The surface this nanobody covers on FlgN, a flagellar protein from Spirochaetia, is mostly helical: a stretch of leucine, methionine and valine side chains, bordered by glutamates and glutamines.

Target sequence: MVLELYPMGETMIFPALEKTLREQSRLVKDALTLEKDKGRAIAEANGKKLTELSGRLEGIVSAMEKAEKERIESCRRLQKQRPDLFDVKSDMRASDLMHALDLLEDQGVPVEQERDLLSLLMLDLRKLQTLNQENQNSLERASANLNSVLEQASGKDKMYHPAGKDKRKADGPSLILNATV

Starting nanobody: QVQLVESGGGLVQPGGSLRLSCAASGFIFNFQSMNWVRQPPGKGLEWVSDISPSGKRTTYADSVEGRFTIIRDNDKKMVYLQMTSLKTEDTAVYYCARGLLFSWLFGGDIPFNYEGQGTQVTVSS

The predicted pose of the binder on its target:
Amino acid sequence: MVLELYPMGETMIFPALEKTLREQSRLVKDALTLEKDKGRAIAEANGKKLTELSGRLEGIVSAMEKAEKERIESCRRLQKQRPDLFDVKSDMRASDLMHALDLLEDQGVPVEQERDLLSLLMLDLRKLQTLNQENQNSLERASANLNSVLEQASGKDKMYHPAGKDKRKADGPSLILNATV
Amino acid sequence: QVQLVESGGGLVQPGGSLRLSCAASGFIFNFQSMNWVRQPPGKGLEWVSDISPSGKRTTYADSVEGRFTIIRDNDKKMVYLQMTSLKTEDTAVYYCARGLLFSWLFGGDIPFNYEGQGTQVTVSS
């Protein structure tokens, strides 16, 4: 009949959703490690290491794209079985999923594990994005300082190469600007 | 000074098309993922699309997938949003934004760094 909606164990209501949330949490933690290493590479002006770390991060981003598609698919299967939990047009945002968990809790379904997984994941995402922002700011400052020095040394030449079309920023010393993020 | 300048908005009928542009300056554009986000009337920001620094990977919100295309030109420091099959629900102020890691996750519930004034798109008969 219906009704493998959730397992009989009180900690395993949504096995496919739980699996994707755990994978996403693991990927955020891996990204945190790499983003910390990026911060050090920026501080050491190690462009080669920065390029390597950015490449590894791109692999983690690709894995997260796959995991997010799987999470959304799991949420859509749940929505199909339980249309009362989600709006028909839901984008399966974190708030939508939290709301669905609230509705299930009101109905007596134990959802503590799923709520804890989602809450911890959102906390770790904020930590990652704070660190990522700090690294972006550090690279921005490094680029501005280099451009200021180059402009002082070659100010007249700069006047004839508009900033929006000026490839000299991208062609600056490889020590600072040879990294890809 | 970081600048993101959006343009190309306007009034368009349902089913129509529009191409938004974003001119970027004041940061190392080629190291930065770029996003489009939008703010419908009376609502909060919604994530629309993300494009990787190389342009090789793009991601879209479910509500726009198949209708919108994000493109970047790293030589010109430009990001574009090609919109087709526009619906009244697409009415919003559109902003381009520098992406943070996983900014598109959970339908874009994660904060964005946007700097510009945005460009108004109105889909109405």

Residues are numbered sequentially along each chain, with no antibody numbering scheme. Every structure and every effect on binding described here is computed, not measured.

At the start, the binder's long third loop lays L101, F102, W104, L105, F106 and I110 across the hydrophobic stretch, while its R57 forms salt bridges with target E58 and E65. Each variant is made from, and compared with, the best design so far, called the working design. Swaps always name binder residues.

F31->G + P53->M leaves predicted binding about the same. Glycine gives up the ring's contacts with the target's tail, including L177 and V181, while the new methionine reaches V181. The swaps may offset each other, or the tail may matter little. Neither is kept.

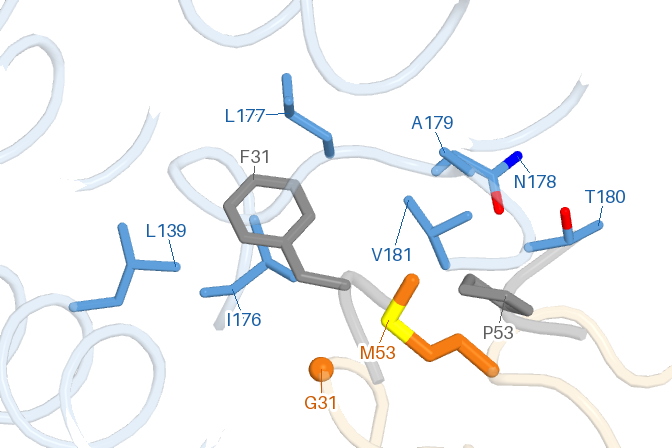
F31->G + P53->M near target L177 and V181, with old side chains gray, new ones orange and target residues blue. Here and below, any dashes link polar atoms that lie close in one sampled model; only those that persist from model to model count as bonds in the text.

L100->S + L105->M is predicted to bind more tightly and becomes the working design. Serine replaces leucine's packing against target Q129, N132 and Q133 with a hydrogen bond to Q129, plausibly a better match for that polar patch. Methionine keeps target M64 and L125 and exchanges E68 for Q24. Either swap could supply the gain.

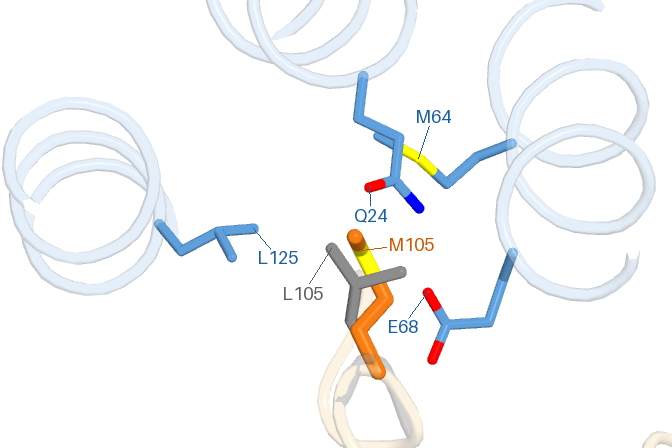
L105->M among target Q24, M64, E68 and L125.

With F31->S + R57->E, predicted binding is far weaker. Neither new residue holds a steady contact, and arginine's hydrogen bond to target S62 and salt bridge to E65 are gone. Since losing F31 was tolerated earlier, the likelier cause is a negative charge placed beside the target's glutamates.

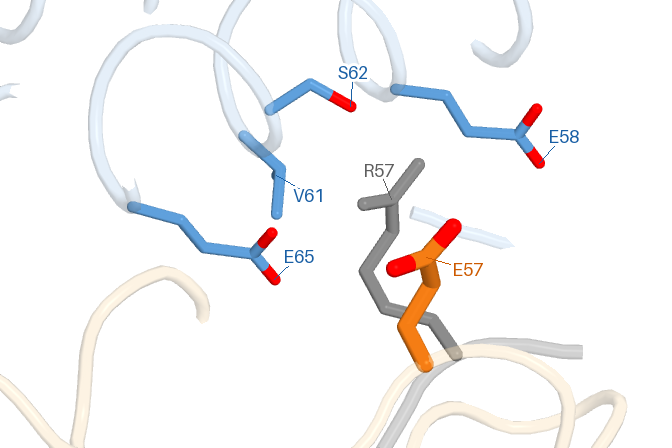
R57->E beside target E58, V61, S62 and E65.

I28->H is predicted to bind more weakly. Histidine rests against target E140 just as isoleucine does, so the local contact does not explain the drop. Elsewhere, binder L101 loses its packing and backbone hydrogen bond with target N132, which may contribute.

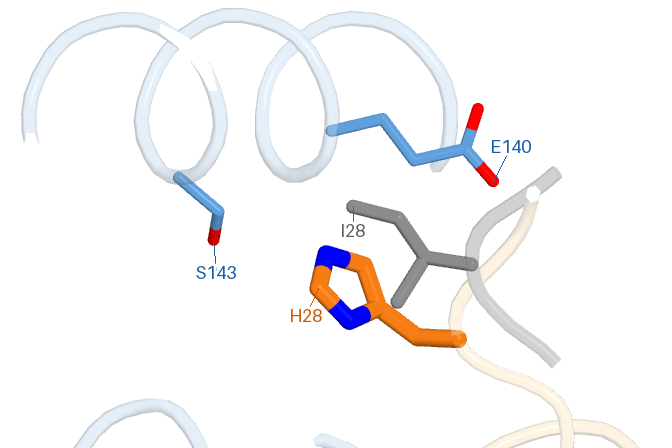
I28->H next to target E140 and S143.

F31->K + L101->Y weakens predicted binding sharply. Lysine only grazes the target, where phenylalanine lay against L139, S143 and the tail. Tyrosine touches more residues than leucine and hydrogen-bonds to target E35, but the backbone bond to N132 disappears, as does binder S100's bond to target Q129. The cost cannot be pinned on either swap.

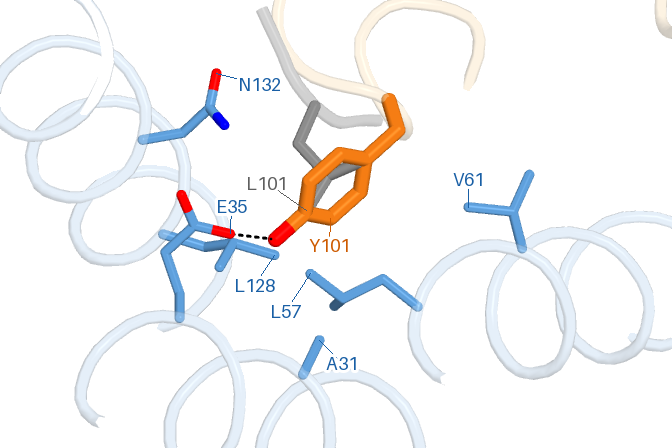
L101->Y among target E35, L57, V61, L128 and N132.

The I110->N variant is predicted to bind far more weakly. Isoleucine sits against target L125 and Q129, whereas asparagine finds no lasting partner, and the binder adopts a different pose. This small hydrophobic contact may help hold the loop in position.

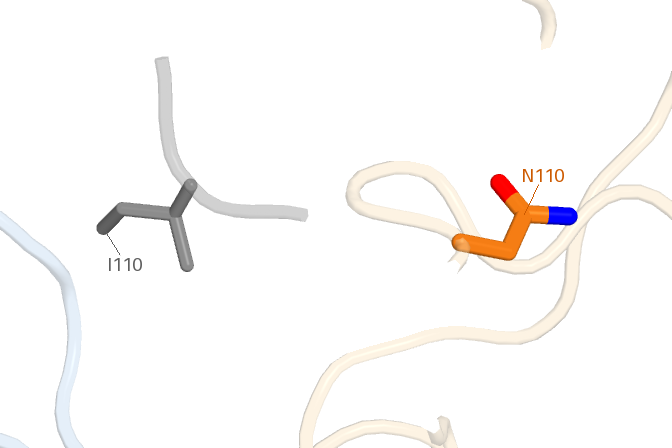
I110->N, shown with the two binders overlaid.

R57->N tightens predicted binding and is carried forward. Asparagine gives up the salt bridge to target E65 and the hydrogen bond to S62, but stays against V61 and S62 and bonds to both the backbone and side chain of E58. Binder S52 also gains a bond to E58. A short, neutral side chain seems to let this loop settle against the helix.

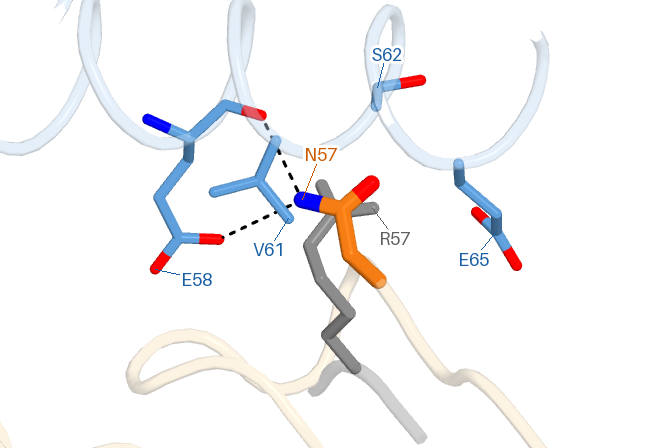
R57->N alongside target E58, V61, S62 and E65.

N57->S + F106->W is predicted to bind much more weakly. Serine bonds to target S62 and E65 instead of E58. Tryptophan keeps most of phenylalanine's neighbors and adds others, including a hydrogen bond to target Q24, while binder L101 loses its backbone bond to target N132. Letting go of E58 could be the cost, though this pair cannot show that.

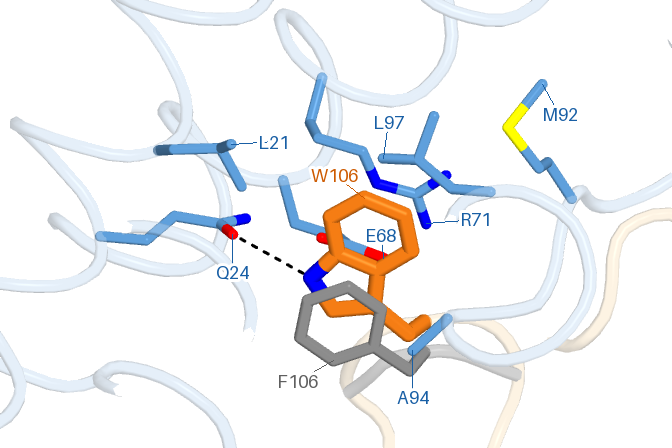
F106->W among target L21, Q24, E68, R71 and A94.

S100->R + F102->M is predicted to bind more tightly, and both swaps join the working design. Arginine only brushes target Q129, which serine rested against. Methionine keeps target V61, M64, L125 and L128 but drops V28, A31 and I60. These thinner contacts do not explain the gain. Perhaps the flexible chain lets the binder adjust: its I28 gains a backbone bond to target E140 and its L101 reaches target L57, although salt bridges are lost elsewhere.

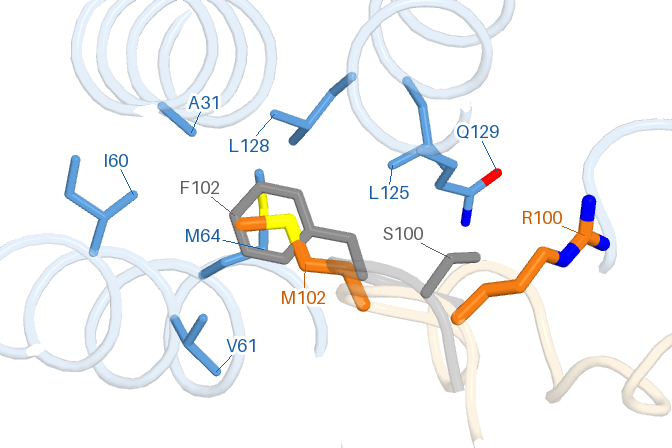
S100->R + F102->M with target V61, M64, L125, L128 and Q129.

For Q32->E + W104->F, the prediction is far weaker binding. Glutamine scarcely met target Q136; glutamate presses against it and brings a negative charge close to E140. Phenylalanine retains tryptophan's contacts with target M64, E65 and E68, yet the pose shifts and binder I28 loses its bond to E140. Repulsion is a plausible cause, though the smaller ring may share the blame.

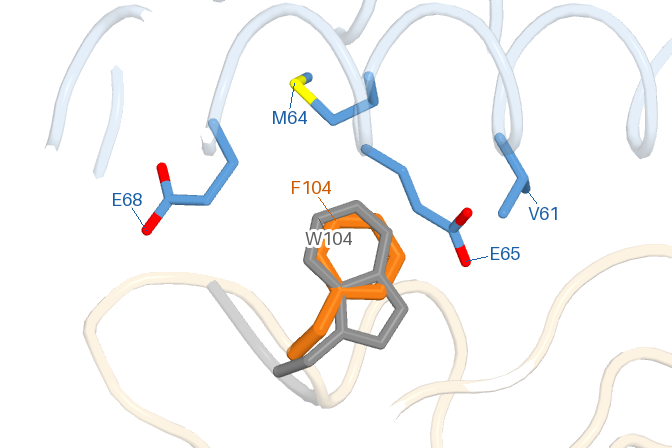
W104->F against target V61, M64, E65 and E68.

N30->G + F106->P is expected to bind far more weakly. The variant cannot be placed reliably on the target, so its contacts are unknown. Binder N30 had no steady partner, whereas F106 filled a pocket lined by target R71, R93, A94, L118, L121 and M122. Proline would probably leave that pocket empty and also constrain the loop's backbone.

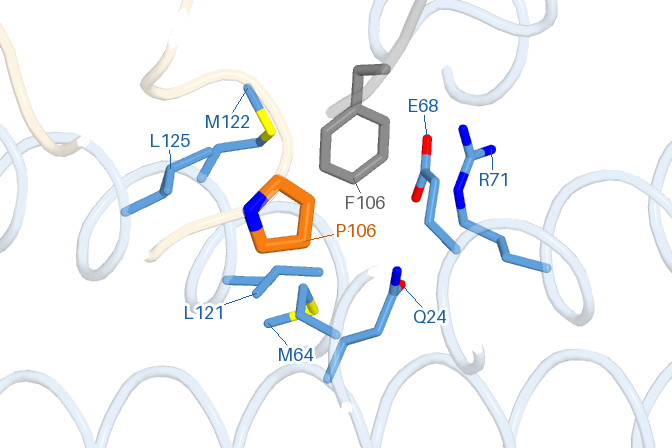
F106->P overlaid on the working design's pose, near target E68, R71, L121 and M122.

S103->L weakens predicted binding. Both side chains merely skim target Q129, so direct contacts offer little explanation. The pose shifts and binder F31 leaves target S54, suggesting that the added bulk alters how the loop sits.

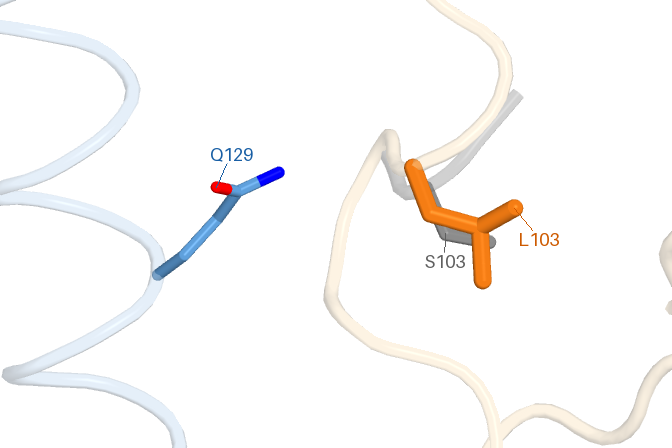
S103->L near target Q129.

F106->W + G108->R makes no clear difference to predicted binding and is not kept. Tryptophan again occupies the pocket and bonds to target Q24. Arginine loses glycine's backbone bond to target R93 and hardly reaches D91, and the pose shifts. The pocket appears to accept a larger ring, which points toward N57->S in the earlier pair, although effects could be cancelling here.

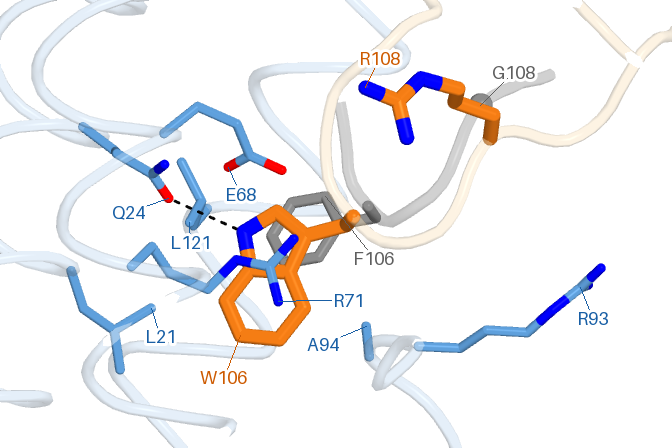
F106->W + G108->R with target Q24, E68, R71, R93 and A94.

M105->Y is predicted to bind far more weakly. Methionine lies against target M64 and L125. Tyrosine, in a different pose, leaves M64 and reaches L118, L121 and M122, which line the pocket used by binder F106. The rigid ring may not fit methionine's place without displacing the loop.

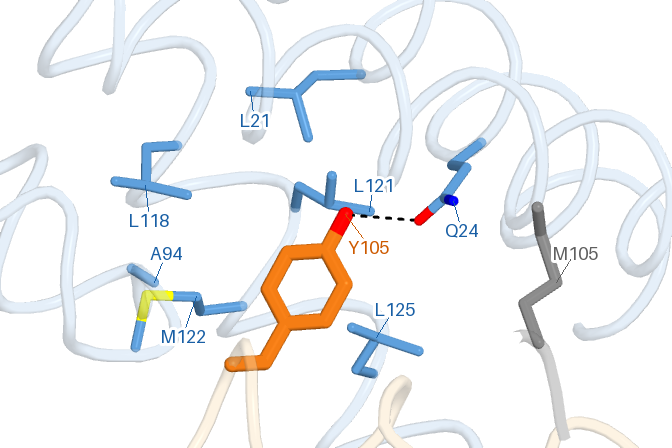
M105->Y with the binders overlaid, near target Q24, L118, L121, M122 and L125.

With L101->F, predicted binding is essentially unchanged, and leucine stays. Phenylalanine preserves the packing against target L57, L128 and N132 and the backbone bond to Q129, and adds V61. There seems to be room for a ring here, so size alone is unlikely to explain the earlier tyrosine result.

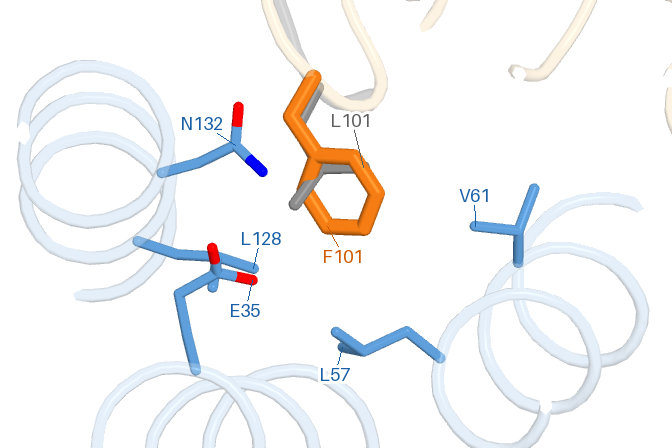
L101->F among target L57, V61, L128 and N132.

L101->H + M105->Y brings a large loss in predicted binding. Histidine holds none of leucine's contacts, tyrosine retains only target L125, and the pose shifts, taking binder I28 off target L139 and E140. A polar ring may suit position 101 poorly, but M105->Y is damaging enough alone to account for the result.

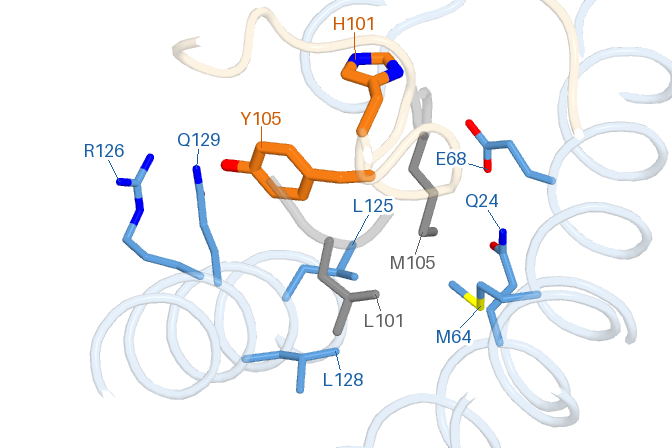
L101->H + M105->Y near target M64, L125, L128 and Q129.

G26->R + F106->V is predicted to bind much more weakly. No dependable arrangement of the complex emerges. Binder G26 had no lasting contact, so suspicion falls on valine, which is probably too short to fill phenylalanine's pocket. An effect of replacing the flexible glycine cannot be excluded.

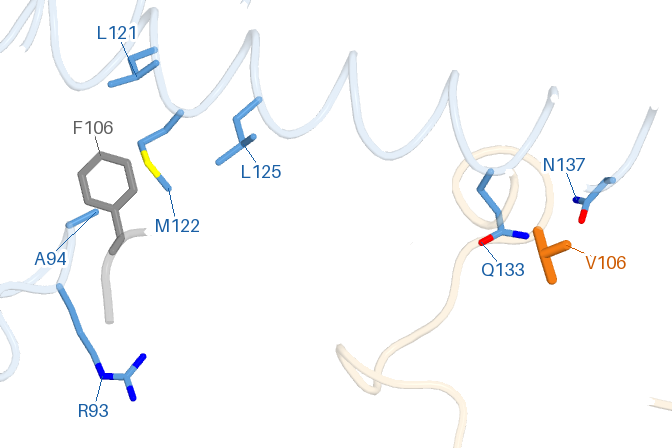
F106->V overlaid on the working design's pose, near target R93, A94, L121 and M122.

The best design overall is the working design left by S100->R + F102->M. Relative to the start it carries R57->N + L100->R + F102->M + L105->M, and it is predicted to bind far more tightly.

Final nanobody: QVQLVESGGGLVQPGGSLRLSCAASGFIFNFQSMNWVRQPPGKGLEWVSDISPSGKNTTYADSVEGRFTIIRDNDKKMVYLQMTSLKTEDTAVYYCARGRLMSWMFGGDIPFNYEGQGTQVTVSS

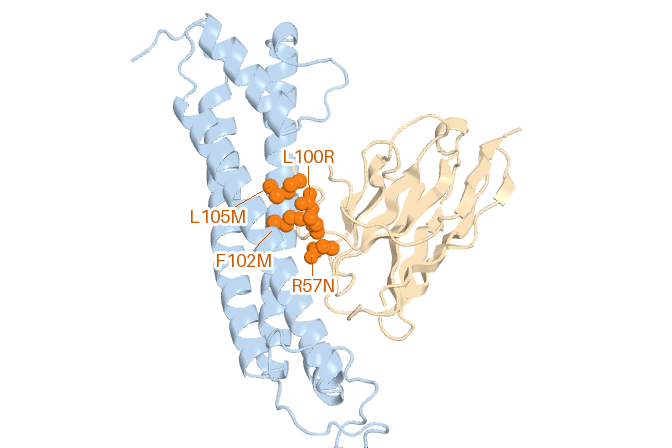
The final complex, with the target pale blue, the binder pale orange and side chains that differ from the start as orange spheres.

The predictions favor a binder whose third loop covers the target's hydrophobic stretch around M64, L125 and L128. That means leucine or phenylalanine at binder position 101, tryptophan at 104, and a large aromatic ring at 106 for the pocket by target L118 and M122. Flexible methionines suit 102 and 105, though each arrived together with a swap at 100, where polar side chains are accommodated. At the edges, the predictions favor asparagine at binder position 57, hydrogen-bonding to target E58, and isoleucine at 28 and 110.

They argue against tyrosine at 105, histidine at 28, leucine at 103 and asparagine at 110. On the less direct evidence of paired swaps, they also discourage small side chains at 106, serine at 57, and negative charges at 32 or 57, where the target presents glutamates of its own.